Researcher: The target is an N-acetyltransferase domain-containing protein, or possibly one domain of it: MKKNAVEIRPWEESDRPFLRTIYLHARREGWPWLDGSEWQLEDFDADTLGETILVAQADGHRLGFASIAENDNFLHHLFVAPDAQGRGVGAALLEAVQARFTGTGALKCLEKNERALRFYARHGWVQEGHGDAPEGAYLLLHFRKS

The starting design is an 88-residue minibinder: MKLKKELFDMVFQPDRASVAMALVKEDEKGREIIKELINFDVKVYKENGKWVLESEEGRIEAKSKEELKEKVKELYLKKLKEKVKKLQ

The predicted pose of the binder on its target:
């Protein structure tokens, strides 16, 4: 395999099948305690309507995505395809998201998602609050730009 | 691991289509995980009243986009399942 740098770019309509697929998978992996039997591929469309979507790509292959409610400096979703793990894709996506923030960034991460919490902590996100959602208890994390 | 389900989506553009497919398996703890995910773009066009898809895997013809989606799903899911079986 030739190694090319992971490229982060705005999404295109041709990305939609990929985006729908990994979004559905990532929700099932991230919320295994929830009954996801009613989740559909098309949920991606409604759940990201009006958001900025960035796609990670290398060697002509889509590797992951992030979606941002940019007016709120809020990272809504960040997911990496299973076969793209361990290549720094998540870090590349997160870095691109952070660069787009115009102030303090924010995200909600479920308390049970220890892997994601460790990932965000390694990248400078800190807990600023907590709450409850239908998906479970979550932490509110902030990223402060220097 | 047990095959739980198949995911498939296909979006048409004027001269191509984008396809994503995945096999979902259930691990020993009952969690659903994607075992294999593939995504790719392929050439698609209309010729003599038929929809045509051309790829490295061959040529597929169909009377409608809906029929083309079903043929693509059948062909590539079979290949994906064979790939997963070899990895077990």
């Amino acid at each position: 395999m030739k190694k090319n740098a992971v490229e982060i770019r705005p999404w295109e309509e041709s990305d939609r099948p990929f985006l729908r697929t990994i979004y559905l998978h990532a929700r099932r992996e991230g919320w295994p305690w929830l009954d996801g039997s009613e989740w559909q591929l098309e949920d991606f469309d409604a759940d990201t309507l009006g958001e900025t979507i960035l796609v990670a790509q290398a060697d002509g292959h889509r590797l992951g995505f992030a979606s941002i409610a940019e007016n709120d400096n809020f990272l809504h979703h960040l997911f990496v395809a299973p076969d793209a793990q361990g290549r720094g894709v998540g870090a590349a996506l997160l870095e691109a998201v952070q660069a787009r923030f115009t102030g303090t960034g924010a995200l909600k991460c479920l308390e049970k998602n220890e892997r994601a919490l460790r990932f965000y902590a390694r990248h400078g996100w800190v807990q600023e609050g907590h709450g409850d959602a239908p998906e479970g208890a979550y932490l509110l994390l902030h990223f402060r730009k220097s | 691991m047990k095959l739980k389900k198949e995911l498939f989506d296909m979006v048409f553009q004027p001269d191509r289509a984008s396809v994503a497919m995945a096999l979902v398996k259930e691990d020993e703890k009952g969690r659903e995980i994607i075992k294999e995910l593939i995504n790719f773009d392929v050439k698609v066009y209309k010729e003599n009243g038929k929809w045509v898809l051309e790829s490295e895997e061959g040529r597929i013809e169909a009377k409608s986009k809906e029929e083309l989606k079903e043929k693509v799903k059948e062909l590539y899911l079979k290949k994906l399942k064979e790939k997963v079986k070899k990895l077990q």

How does it sit on the target?

Modeller: It has no placement that can be trusted. The structures and outcomes we discuss are all computed, so they are plausible predictions that no measurement has checked.

Researcher: What happens with binder Glu32 to Asp and Asp41 to Gln, both in its third strand?

Modeller: The mutant ranks lower than the start. One swap shortens an acid and the other removes a charge, but neither design docks reliably, so contacts cannot explain the drop.

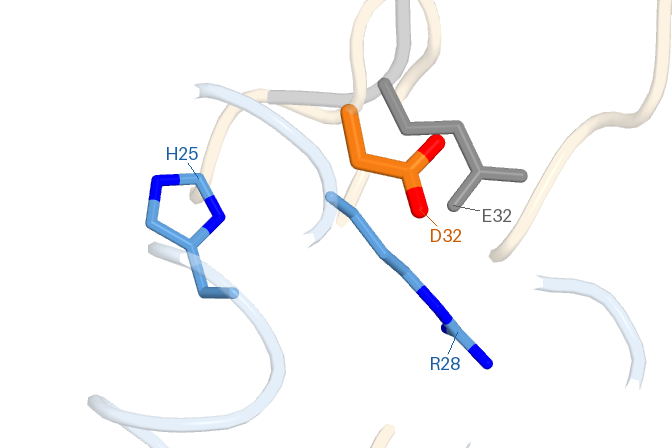
Glu32 to Asp near target His25 and Arg28, with the old side chain gray, the new one orange and target residues blue. Here and below, any dashes link polar atoms that lie close in one sampled model; the text follows the consensus of the predictions, so the two can differ.

Researcher: And binder Gln13 to Asn, in the first strand?

Modeller: The ranking is essentially unchanged. The amide sits one carbon closer to the backbone, and the binder's position remains uncertain. We keep Gln13.

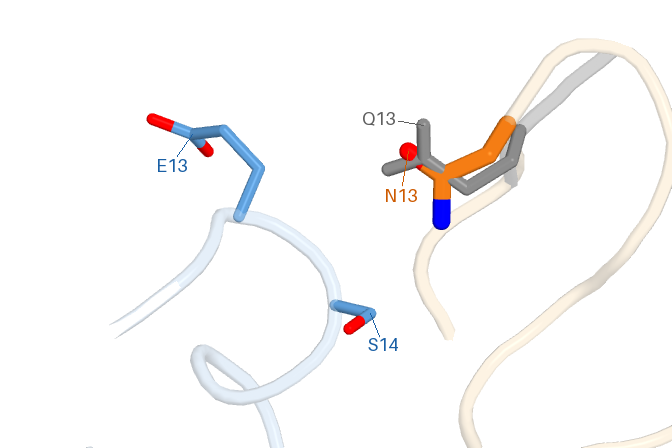
Gln13 to Asn near target Glu13 and Ser14.

Researcher: What about binder Asp9 to Val, on the same strand?

Modeller: Computed binding goes down. A branched hydrocarbon replaces an acid, with no dependable pose on either side to show why that hurts. The start remains the working design.

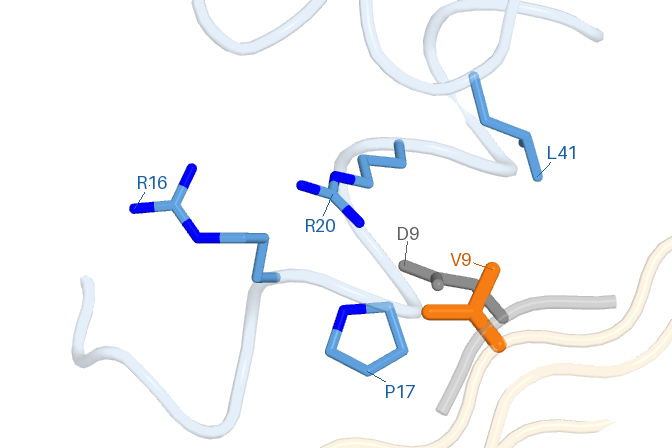
Asp9 to Val with target Arg16, Pro17, Arg20 and Leu41.

Researcher: How does binder Asn39 to Gln do, in the third strand?

Modeller: It ranks far higher, and a well-defined complex appears. Gln39 lies against target Phe18, His61 and Arg62 and hydrogen-bonds to the backbone of Arg62. The extra carbon probably lets the amide reach that backbone, anchoring the binder where a target helix meets a strand. This becomes the working design.

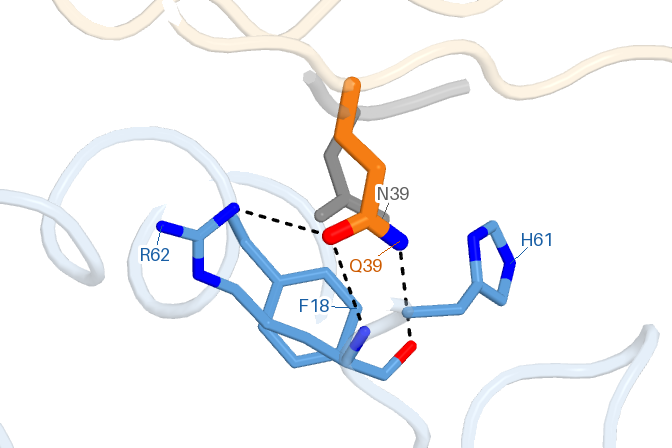
Asn39 to Gln with target Phe18, His61 and Arg62.

Researcher: From there, what do binder Asp9 to Phe and Gln39 to Ser give?

Modeller: Computed binding falls steeply, and the pose becomes unreliable. In the working design, Asp9 rests on target Pro17 and forms a salt bridge with target Arg20, which Phe cannot do. Ser is probably too short to replace Gln39. Either swap could be responsible.

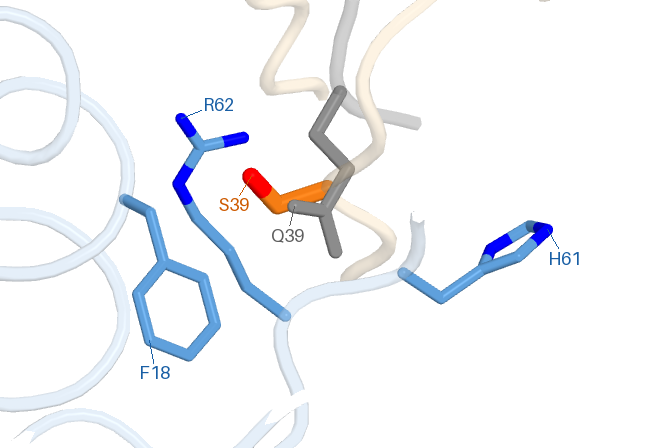
Gln39 to Ser with target Phe18, His61 and Arg62.

Researcher: And binder Lys5 to Leu, in the first strand, with Gln39 to Gly?

Modeller: That pair ranks much lower, with no settled docking. Leu removes a positive charge close to target Arg28, which should be harmless, while Gly removes the entire side chain that reaches target Arg62. I suspect Gly, though this mutant doesn't separate them.

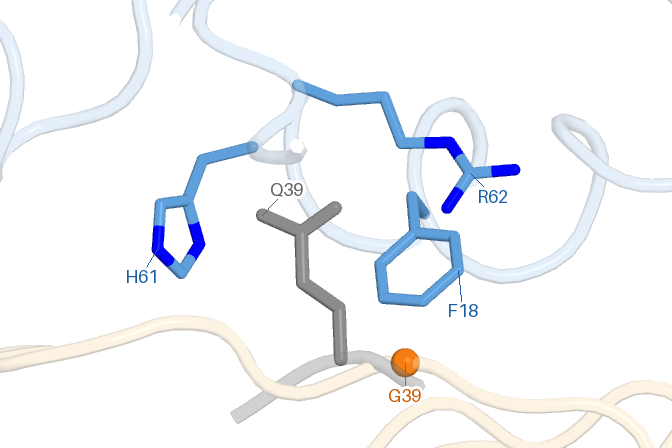
Gln39 to Gly with target Phe18, His61 and Arg62.

Researcher: What does binder Lys5 to Glu do?

Modeller: Computed binding goes up. Where Lys5 faces the like charge of target Arg28, Glu5 forms a salt bridge with it. Binder Glu32 stops nestling against that arginine, but turning repulsion into attraction seems to outweigh the loss. The working design now carries Glu5 and Gln39.

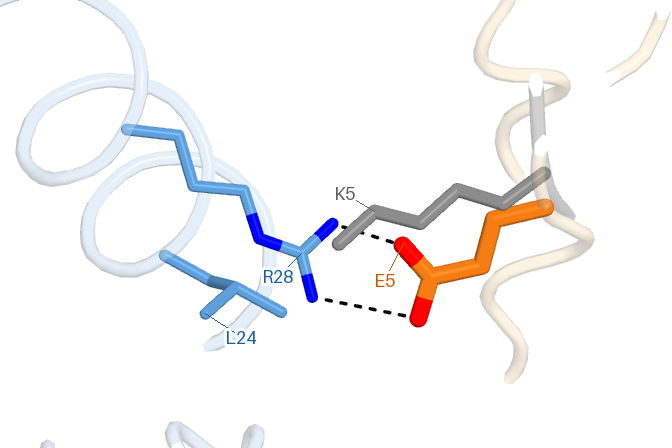
Lys5 to Glu with target Leu24 and Arg28.

Researcher: What about binder Ser18 to Thr, in the second strand?

Modeller: The mutant ranks far lower and loses its defined placement. Ser18 sits against target Ser14 and hydrogen-bonds to its backbone. Thr keeps the hydroxyl, but its added methyl may crowd the spot or turn the hydroxyl away.

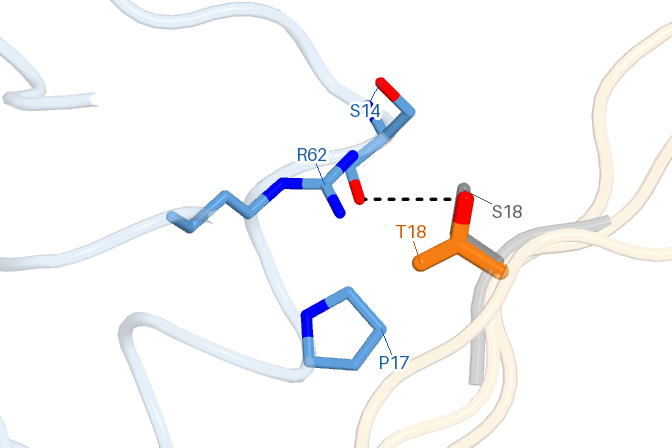
Ser18 to Thr with target Ser14, Pro17 and Arg62.

Researcher: And binder Asp9 to Glu together with Ser18 to Ala?

Modeller: Computed binding drops sharply, and the docking is again uncertain. Glu retains the charge that pairs with target Arg20, whereas Ala lacks a hydroxyl for the backbone of target Ser14. Position 18 may need to be both small and polar, but two swaps leave the cause open.

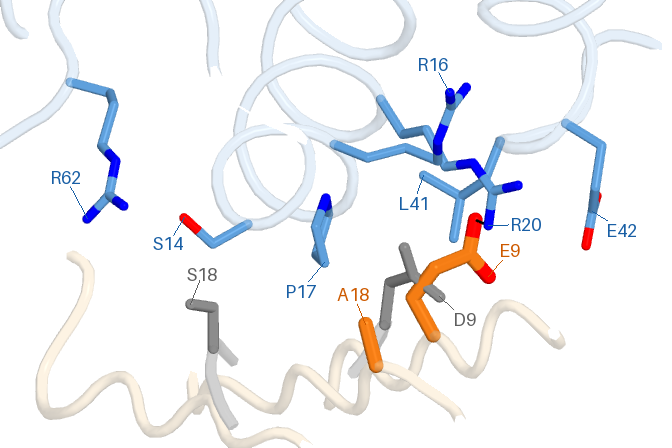
Asp9 to Glu and Ser18 to Ala with target Ser14, Arg16, Pro17, Arg20, Leu41, Glu42 and Arg62.

Researcher: How does binder Gln39 to Ile fare?

Modeller: It ranks much lower, without a trustworthy pose. Ile might suit target Phe18, but its side chain cannot hydrogen-bond to the backbone of target Arg62. Taken with Asn, Ser and Gly, this suggests the position needs both reach and a polar tip.

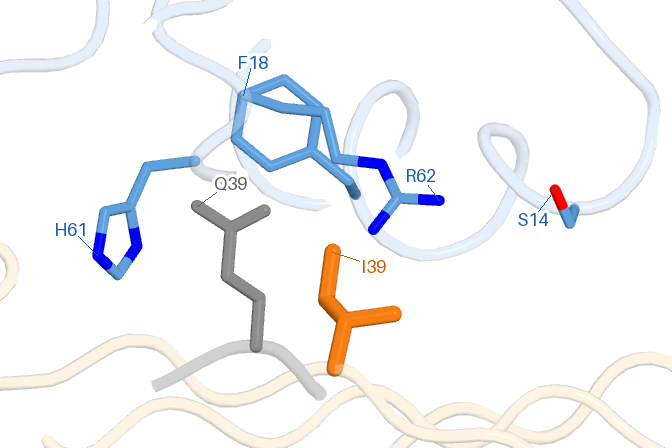
Gln39 to Ile with target Ser14, Phe18, His61 and Arg62.

Researcher: What about binder Glu5 to Gln with Asp41 to Ser?

Modeller: There is a large fall in computed binding, and the pose dissolves. Glu5 pairs with target Arg28 and Asp41 with target Arg62, and both replacements are neutral. Losing those salt bridges together is a plausible cause, though I can't divide the effect between them.

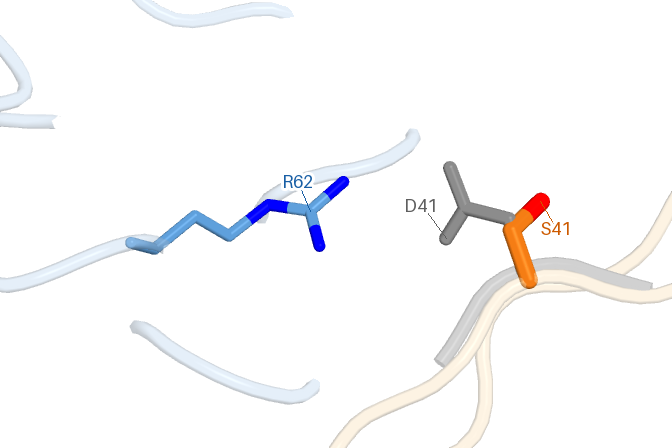
Asp41 to Ser near target Arg62, with the mutant laid onto the earlier design's pose.

Researcher: And binder Ala20 to Phe, in the second strand?

Modeller: This one ranks far lower. Ala20 touches target Pro17, and Phe reaches Phe18 and Thr21 as well, but the binder shifts. Binder Ser18 loses its hydrogen bond to target Ser14, and binder Leu37 and Gln39 come off target Phe18. The ring apparently makes room for itself at its neighbours' expense.

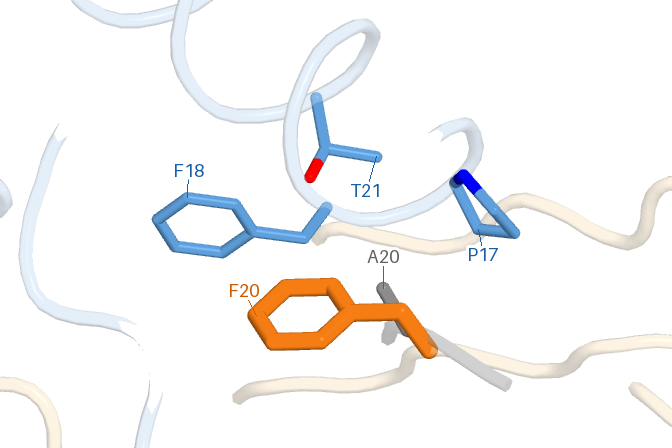
Ala20 to Phe with target Pro17, Phe18 and Thr21.

Researcher: What comes of binder Gln13 to Val with Lys35 to Tyr?

Modeller: The mutant ranks higher. Gln13 only grazes target Glu13 and Ser14, while Val settles against both. Binder Val11 now meets target Ser14, and binder Arg16 gains a salt bridge with target Glu12 and a hydrogen bond to Ser14, although binder Leu37 leaves target Phe18.

Position 35, in the third strand, has no lasting target contact as Lys or Tyr. A closer fit around Val is the tempting explanation, but neither swap is isolated. Both enter the working design.

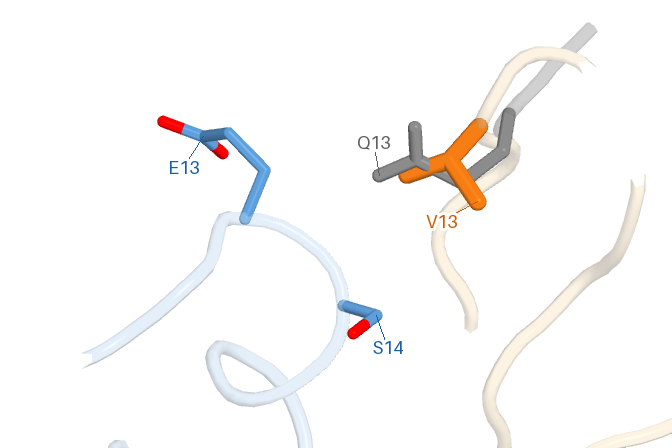
Gln13 to Val with target Glu13 and Ser14.

Researcher: What about binder Val13 to Tyr?

Modeller: Computed binding goes down a long way. Tyr still lies against target Glu13 and Ser14 and adds hydrogen bonds to their backbone, and binder Ser18 gains contact with target Pro17. However, binder Val11 leaves target Ser14, and binder Arg16 loses its links to target Glu12 and Ser14. The larger ring seems to disrupt more than it adds.

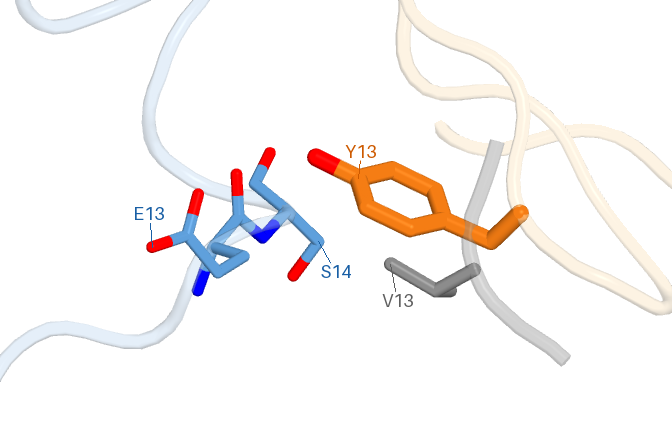
Val13 to Tyr with target Glu13 and Ser14.

Researcher: And binder Glu5 to Ile with Ala20 to Gly?

Modeller: Together they rank far lower, leaving the placement unresolved. Ile cannot form a salt bridge with target Arg28. Gly removes the methyl resting on target Pro17 and may also loosen the strand. Either or both could matter.

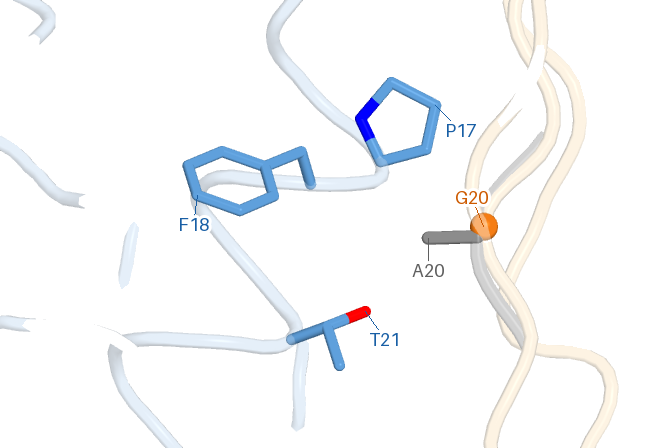
Ala20 to Gly with target Pro17, Phe18 and Thr21.

Researcher: How about binder Ile34 to Gln, in the third strand?

Modeller: Computed binding is much weaker. Ile34 leans on target His25, whereas Gln finds no consistent partner. Binder Val11 moves from target Ser14 to target Arg16, and binder Ser18 and Leu37 pick up target Pro17 and Phe18, respectively. These gains apparently don't replace a nonpolar surface against the histidine ring.

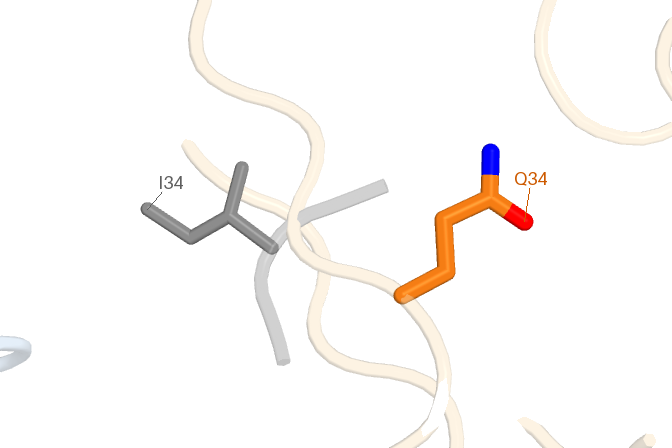
Ile34 to Gln, with the old binder laid onto the new pose and no target residue close enough to draw.

Researcher: And its neighbour, binder Ile33 to Asn?

Modeller: The ranking holds about level. Both side chains only brush target His25. Adjacent residues in a strand usually point opposite ways, which may be why this position tolerates an amide when position 34 does not. Ile33 stays.

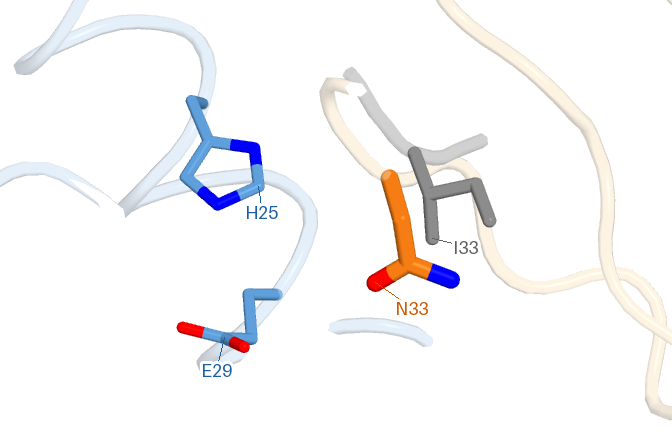
Ile33 to Asn with target His25 and Glu29.

Researcher: What about binder Asp9 to Glu with Arg16 to Lys, in the first and second strands?

Modeller: Computed binding hardly changes. Glu9 keeps the contact with target Pro17 and the salt bridge with Arg20, and adds packing against Arg20 and Leu41, but approaches the like charge of target Glu42. Lys16 gives up the links to target Glu12 and Ser14 and lies near the positive target Arg62. Gains and losses may cancel, and neither swap is kept. That Glu9 is tolerated here does cast suspicion on Ser18 to Ala in the earlier pair.

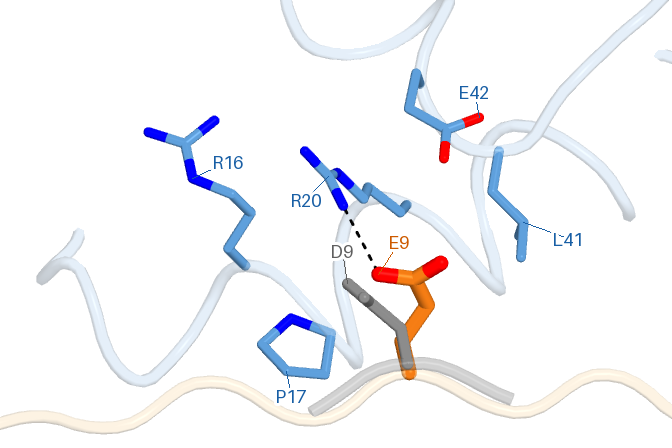
Asp9 to Glu with target Arg16, Pro17, Arg20, Leu41 and Glu42.

Researcher: Which design comes out best overall?

Modeller: The one with Lys5 to Glu, Gln13 to Val, Lys35 to Tyr and Asn39 to Gln. It ranks far higher than the start and has a well-defined predicted interface, though real binding is unknown. Its sequence is: MKLKEELFDMVFVPDRASVAMALVKEDEKGREIIYELIQFDVKVYKENGKWVLESEEGRIEAKSKEELKEKVKELYLKKLKEKVKKLQ

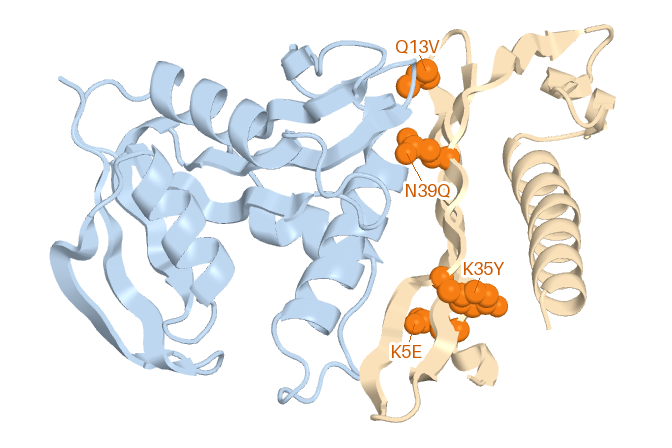
The whole final complex, with the target pale blue, the binder pale orange and side chains that differ from the start as orange spheres.

Researcher: So what does this target want from a binder?

Modeller: The predictions favor strands laid across the target's helical surface from Glu13 to Arg28, reaching over to Arg62. The clearest requirement is Gln at binder position 39, long enough to meet target Phe18 and hydrogen-bond to the backbone of Arg62.

They also favor acids opposite the target's arginines: binder Glu5 and Glu32 at Arg28, Asp9 at Arg20, and Asp41 at Arg62. Of these, Glu5 has the most direct support. Binder Arg16 supplies the opposite charge for target Glu12, though a mutant lacking it holds its rank.

Close to the helix, they favor compact side chains: binder Ser18 with its hydroxyl at target Ser14, Ala20 on target Pro17, and Val11 and Val13 around target Ser14. Further along, nonpolar binder Ile34 covers target His25, and binder Leu7 meets target Leu24.

The things to avoid are a positive charge at binder position 5, a shorter or nonpolar residue at 39, even an extra methyl at 18, and an amide at 34. The same goes for aromatic rings at 13 or 20, which gain contacts of their own while costing the surrounding ones.